Minibinder design against 6,7-dimethyl-8-ribityllumazine synthase

The target, a gammaproteobacterial 6,7-dimethyl-8-ribityllumazine synthase: MNRVQKFSVGIIRTSWYEEKIEIIVNEITKHQNLKCEIIQVPGSLELAQAGKRLLQSKKSPLDALIFCGIVVRGQTSHYELVTTETFRSIGSLALEYPEVRMINNVFCVENKRQLENRIQKNTSNNVEALISSLVNS

The starting binder, 79 residues long: MTKAEKLAREMFDKFKETFIERYPEKLKEKETFENLLMFLSEFVENIAQNDLGFSDEETEEALSIFKELMNEAHEELTQ

This is the structural model for those sequences.
């Protein structure tokens, strides 16, 4: 541990599908080279605003924000509007804070059955890519 | 036109309008552009795999085309 470089990471997570979100968050927090702070919001539309508030509240800069959420086409009213605005708003935040890596871990799926098969692997891949990016910068 | 190319071009058109056309000066800076490209590529991958049910090969095709289109747009900005 004493030689492990630690990166400061904000995890901004949604509240729906709690069991699946916990799998996602645990996949991130298990990495000992990440120092994580977790902010919970009701849904994906609140992710960018909460990320911005976290960035503005820190005395020292975060290295990254990881946005975690689940939006299901068959169970989300106005799915196209929700997914589009979620990504627009986070993308805009990324332009405002170009020194902070913005990781998109918001899963947009056709139905609930698809959640189990990919969410852990895709999260692991995203975290490994983030760590590689931070180490090589 | 494959469905992968169709998705890539649709996503590129949206993100060109949303980001490149609105914030050209910010996106001239390479690190800013690369950070955005990484984020948007993760979105394209997610939609292809998890919403639209693309195979791994189709997803890789869509990502490759999307990144090429975005890089071409960035090059045009920085001329």

The site includes a target helix carrying Phe87, Ile90, Gly91 and Leu95, a loop around Pro98, and a strand from Arg101 to Val109, with Arg73, Tyr79 and Glu110 near its far end. The binder lays its third helix along this surface, while its Phe19, Tyr23 and Leu27 gather around the target's Leu95. All structures and binding effects here are computed, and none comes from experiment.

Round 1 changes the binder's Asn50 to Asp, and predicted binding is weaker. Asn50 rests against the target's Val109 and makes a backbone hydrogen bond with Glu110. The mutant cannot be placed reliably, so its contacts are unknown, though an added negative charge near Glu110 may be unwelcome.

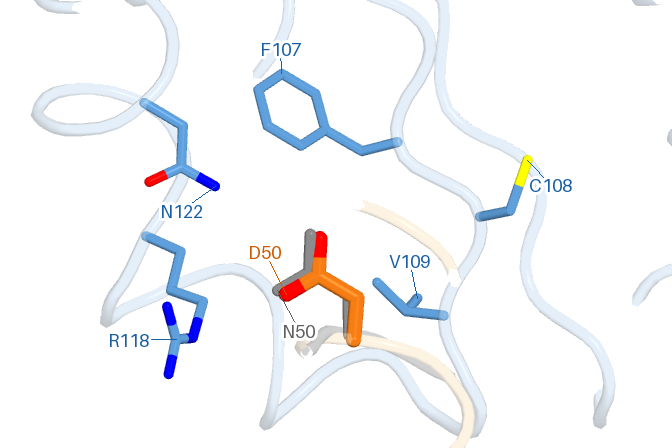
Asn50 to Asp near the target's Val109, Arg118 and Asn122, with the old side chain gray, the new one orange and target residues blue. Here and below, any dashes link polar atoms that lie close in one sampled model; some don't hold up in repeat predictions, and the text doesn't count them.

In round 2, the binder's Glu42 to Ser makes the modelled interaction stronger. Glu42, in the third helix, hydrogen-bonds to the backbone of the target's Asn104. Serine both hydrogen-bonds to Asn104 and sits against it, and binder Thr32 gains contact with target Leu95. A short polar side chain may let the helix settle closer to the strand. Ser42 joins the running best.

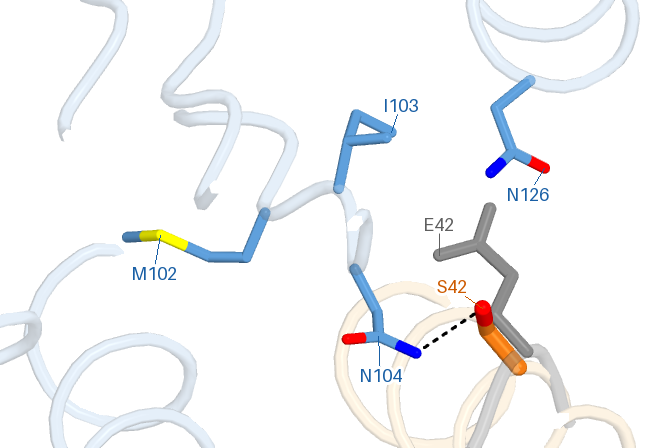
Glu42 to Ser beside the target's Met102, Ile103 and Asn104.

Round 3 tries Asp51 to Leu at the end of the binder's third helix, and computed binding goes down. Asp51 forms a salt bridge with the target's Arg73, and both hydrogen-bonds to and leans on Tyr79. Leucine can supply neither the charge nor the hydrogen bond, which may be why no dependable pose emerges.

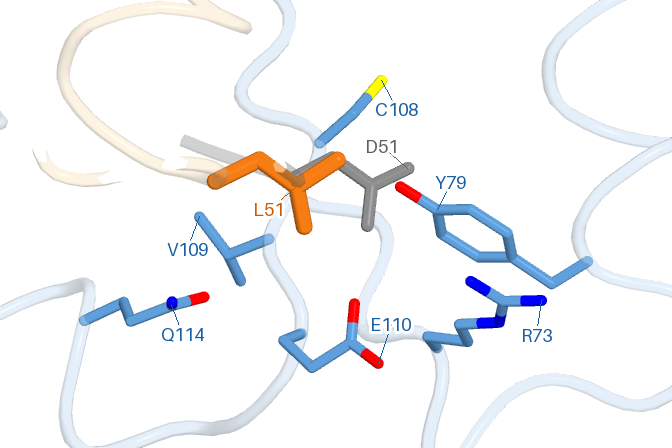
Asp51 to Leu with the target's Arg73, Tyr79 and Glu110.

With the binder's Asp51 changed to Glu in round 4, predicted binding is reduced. The salt bridge to the target's Arg73 survives, but the Tyr79 contacts go, and the longer side chain brings its charge close to the target's Glu110. Reach seems to matter here as well as charge.

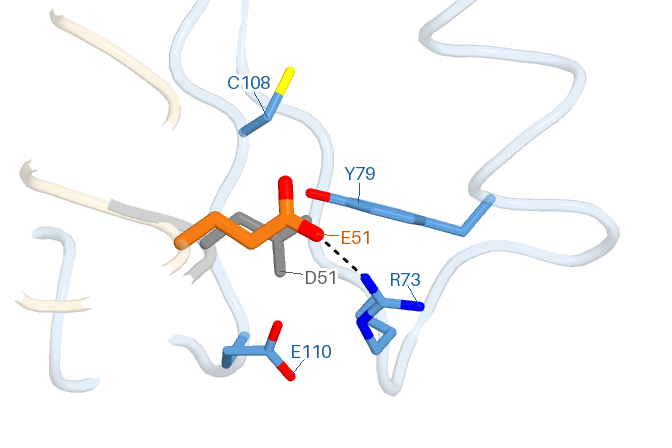
Asp51 to Glu with the target's Arg73, Tyr79 and Glu110.

Round 5 takes the binder's Phe39 to Glu, and the modelled interaction gets weaker. From the middle of the third helix, Phe39 nestles among the target's Phe87, Ile90, Gly91, Met102 and Asn104. Glutamate touches only Ile90 and Asn104. It hydrogen-bonds to Asn104, and binder Asn50 gains a backbone hydrogen bond to target Gln114, but these apparently do not repay putting a charge in a largely nonpolar pocket.

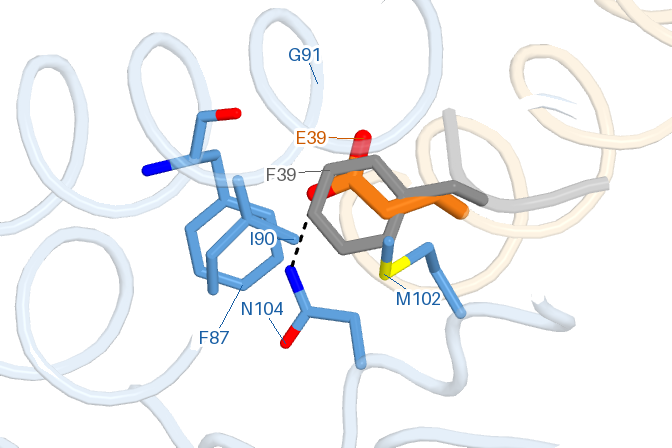
Phe39 to Glu among the target's Phe87, Ile90, Gly91, Met102 and Asn104.

The round 6 design, with Asp51 changed to Lys, is expected to be a weaker binder. Lysine gives up the target's Arg73 and Tyr79 and forms a salt bridge with Glu80 instead. Binder Thr32 also leaves target Leu95, and binder Asn46 loses its hydrogen bond to the target's Cys108 backbone. The new ion pair seems a poor substitute for the original arrangement.

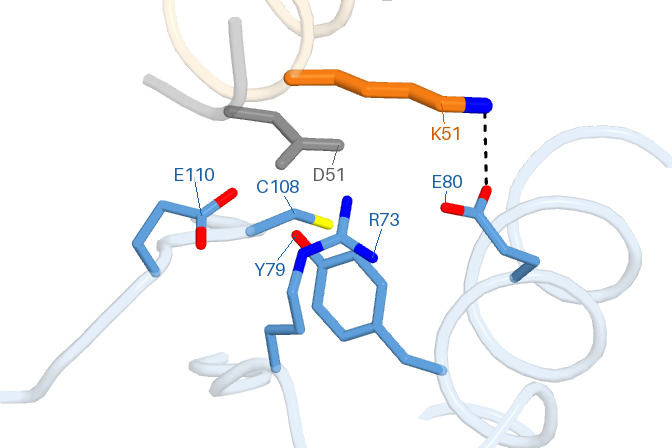
Asp51 to Lys with the target's Arg73, Tyr79 and Glu80.

In round 7 the binder's Phe39 becomes Tyr, and predicted binding is weaker. The ring keeps most of its neighbours and hydrogen-bonds to the backbone of the target's Phe87, but loses Met102. Elsewhere, binder Phe15 meets target Phe87, and binder Arg22 comes near the like-charged target Arg88. Taken with the glutamate result, this suggests that the pocket prefers a wholly nonpolar side chain.

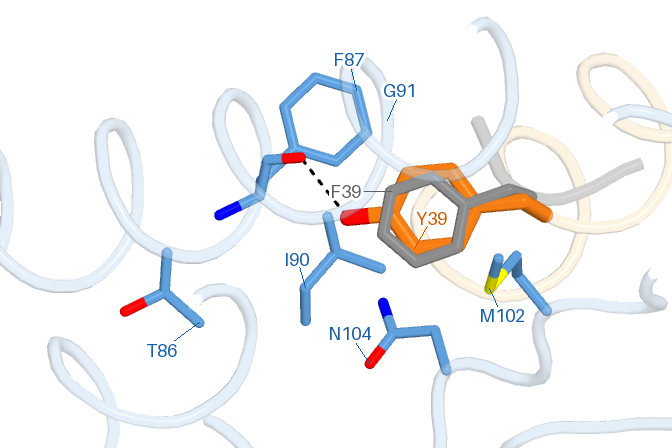
Phe39 to Tyr among the target's Phe87, Ile90, Gly91 and Met102.

Round 8 mutates Tyr23 to Leu in the loop after the binder's first helix, and computed binding goes down. Tyr23 lies against the target's Leu95. The ring may cover that residue or support the loop better than leucine does, but the mutant's position on the target is too uncertain to tell.

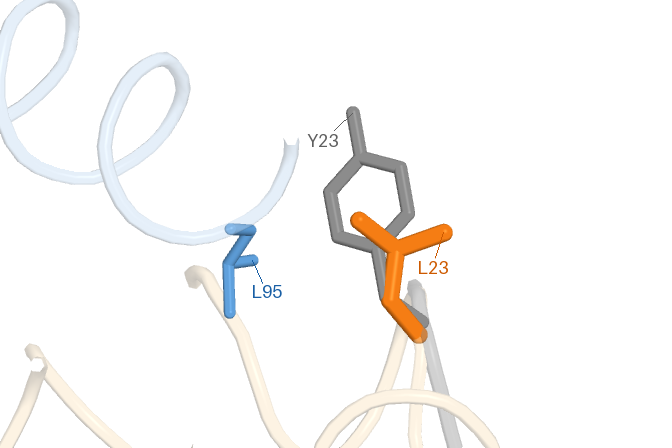
Tyr23 to Leu next to the target's Leu95.

The binder's Asp51 to Arg, in round 9, leaves the modelled interaction weaker. In place of aspartate's links to the target's Arg73 and Tyr79, arginine lies along Glu110 and forms a salt bridge with it. It also puts a positive charge close to Arg73, probably turning an attraction into a repulsion.

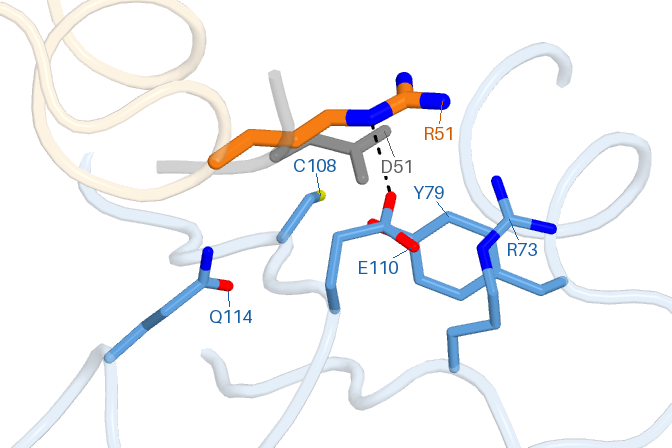
Asp51 to Arg with the target's Arg73, Tyr79 and Glu110.

Round 10 changes the binder's Asn46 to Asp, and predicted binding is improved. Asn46, in the third helix, touches the target's Phe107 and hydrogen-bonds to the backbone of Val106 and Cys108. Aspartate loses the Val106 bond, keeps the Cys108 bond, and fits against both Phe107 and Cys108. Binder Thr18 gains contact with target Arg88, as does binder Ile47 with target Cys108. A carboxylate is a good acceptor for a backbone NH, which may explain the gain. Asp46 is carried forward with Ser42.

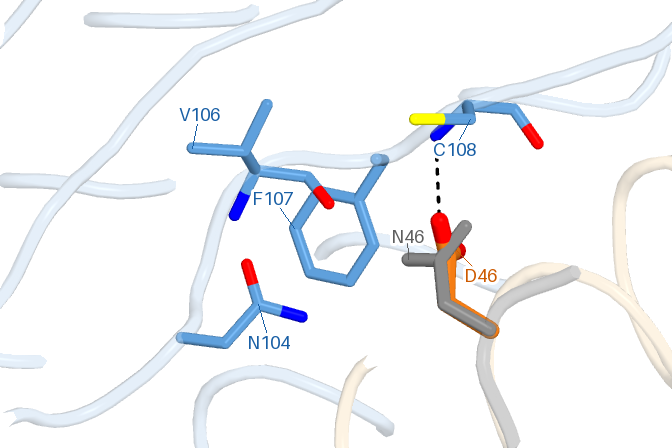
Asn46 to Asp beside the target's Val106, Phe107 and Cys108.

Round 11 puts Asp51 to Leu into this updated binder, and predicted binding is reduced. This time leucine can be placed, against the target's Val109 and Glu110 and away from Arg73 and Tyr79. Binder Asn50 trades its backbone hydrogen bond with Glu110 for one with target Gln114, and binder Ser42 loses its bond to target Asn104. Nonpolar contact does not appear to replace what aspartate provides.

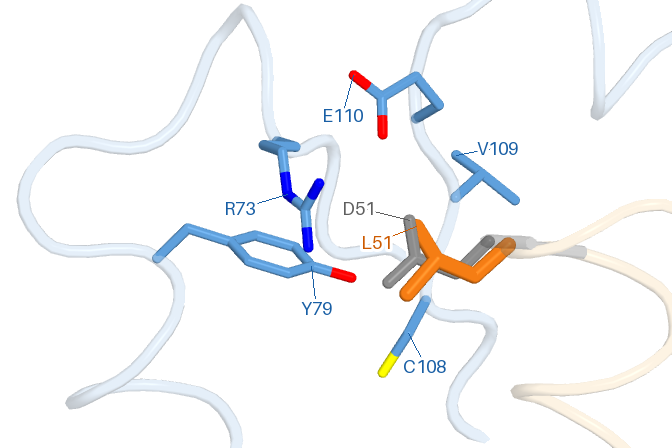
Asp51 to Leu with the target's Arg73, Tyr79, Val109 and Glu110.

In round 12, the binder's Phe43 to Ala leaves predicted binding essentially unchanged. Phe43 sits one helical turn beyond Phe39 and touches the target's Phe87, and alanine still reaches that residue. The large ring seems to bring little net benefit. The running best keeps Phe43.

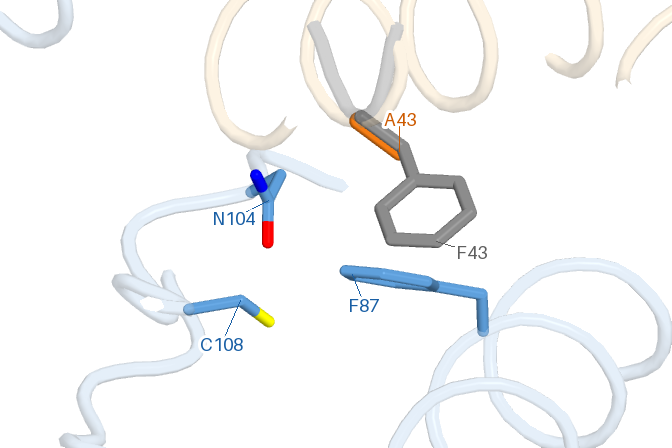
Phe43 to Ala near the target's Phe87, Asn104 and Cys108.

Round 13 swaps the binder's Leu36 to His, and the modelled interaction gets much weaker. Both side chains reach from the third helix to the target's Gly91 and Leu95, and binder Lys26 now touches Leu95 too. Farther off, binder Ile47 loses target Cys108, and binder Asp51 loses its hydrogen bond to target Tyr79. A rigid, polar ring may suit this greasy patch poorly and shift the whole helix.

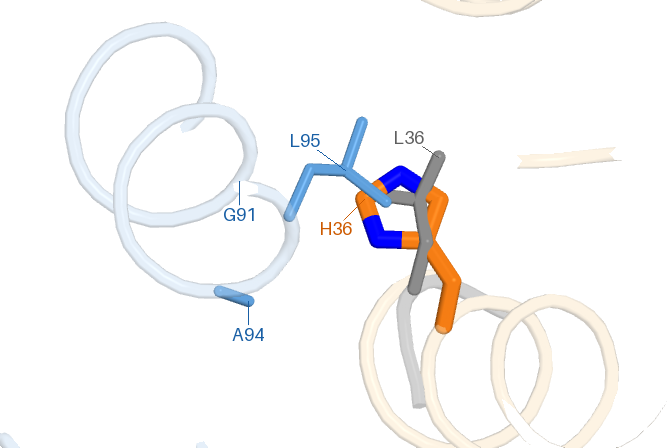
Leu36 to His against the target's Gly91, Ala94 and Leu95.

When the binder's Asn35 changes to Ile in round 14, computed binding goes down sharply. Asn35, early in the third helix, hydrogen-bonds to the target backbone at Pro98, Val100 and Met102. The mutant yields no trustworthy pose. Isoleucine's side chain cannot make these bonds, so an important anchor is probably lost.

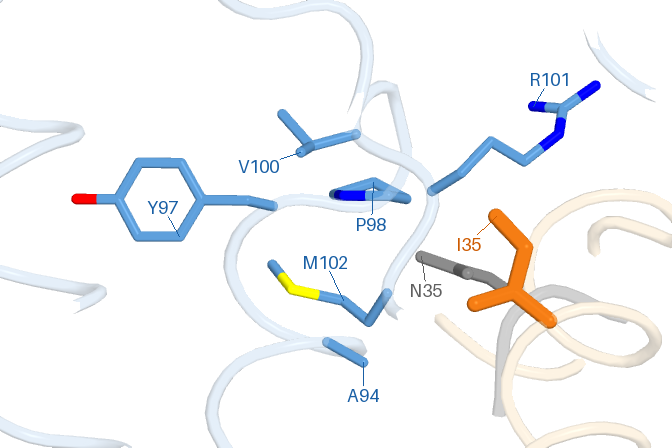
Asn35 to Ile near the target's Pro98, Val100 and Met102.

Round 15 tests Thr32 to Tyr near the start of the binder's third helix, and predicted binding is weaker. Tyrosine touches the target's Leu95 and Pro98 just as threonine does, and binder Glu31 gains contact with Pro98. These contacts do not account for the decline.

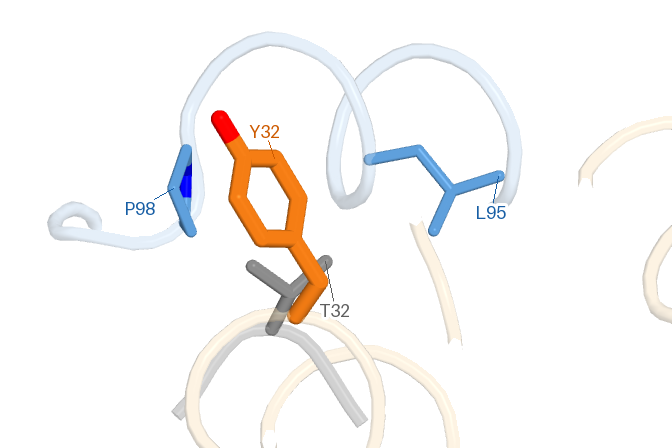
Thr32 to Tyr by the target's Leu95 and Pro98.

With Phe43 changed to Val in round 16, the design is expected to be a much stronger binder. Valine keeps the contact with the target's Phe87 and adds Asn104, while binder Lys14 reaches target Thr84. The gain comes despite the loss of hydrogen bonds from binder Ser42 to target Asn104 and between the binder Asn50 and target Glu110 backbones. Since alanine makes little difference, valine may offer an intermediate size that fills the space without crowding it. Val43 is kept.

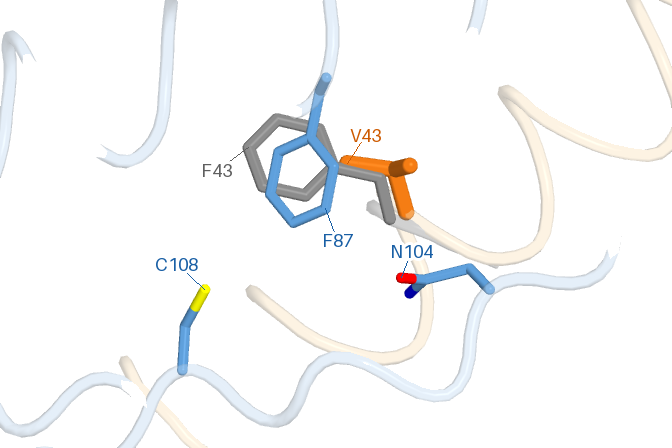
Phe43 to Val near the target's Phe87, Asn104 and Cys108.

The best design overall combines Glu42 to Ser, Phe43 to Val and Asn46 to Asp. Its predicted binding is far stronger than that of the starting binder, and its interface is modelled with confidence.

The final sequence: MTKAEKLAREMFDKFKETFIERYPEKLKEKETFENLLMFLSSVVEDIAQNDLGFSDEETEEALSIFKELMNEAHEELTQ

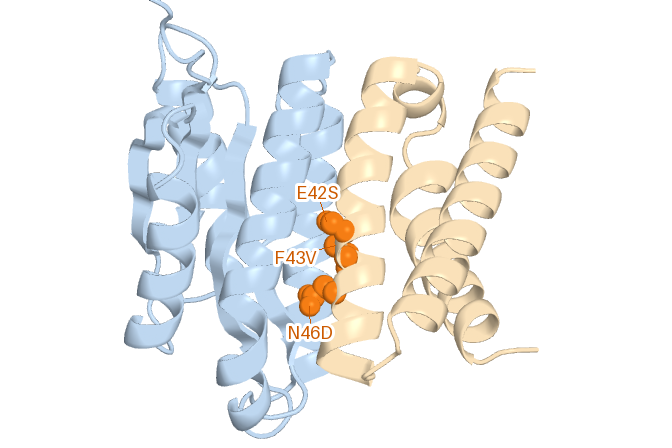
The final complex, with the target pale blue, the binder pale orange and the side chains that differ from the start as orange spheres.

The predictions favor a helix with a nonpolar middle and precise polar anchors on either side. In the middle, the binder does best with phenylalanine at 39 in the pocket between the target's Phe87 and Met102, compact valine at 43 against Phe87 and Asn104, and leucine at 36 over Gly91. Around the target's Leu95, binder Tyr23 and Thr32 are preferred to the replacements tried.

The favored anchors are short. Binder Asn35 hydrogen-bonds to the target backbone around Val100, Asp46 to the backbone of Cys108, and Asp51 pairs with the target's Arg73 and Tyr79. Serine is preferred to glutamate at binder position 42, although its hydrogen bond is absent from the final model, and neutral asparagine to aspartate at 50. The predictions argue against polar groups at 36 or 39, a nonpolar residue at 35, a bulky ring at 32, and a longer, positive or nonpolar side chain at 51, even where the change brings a new salt bridge or hydrogen bond.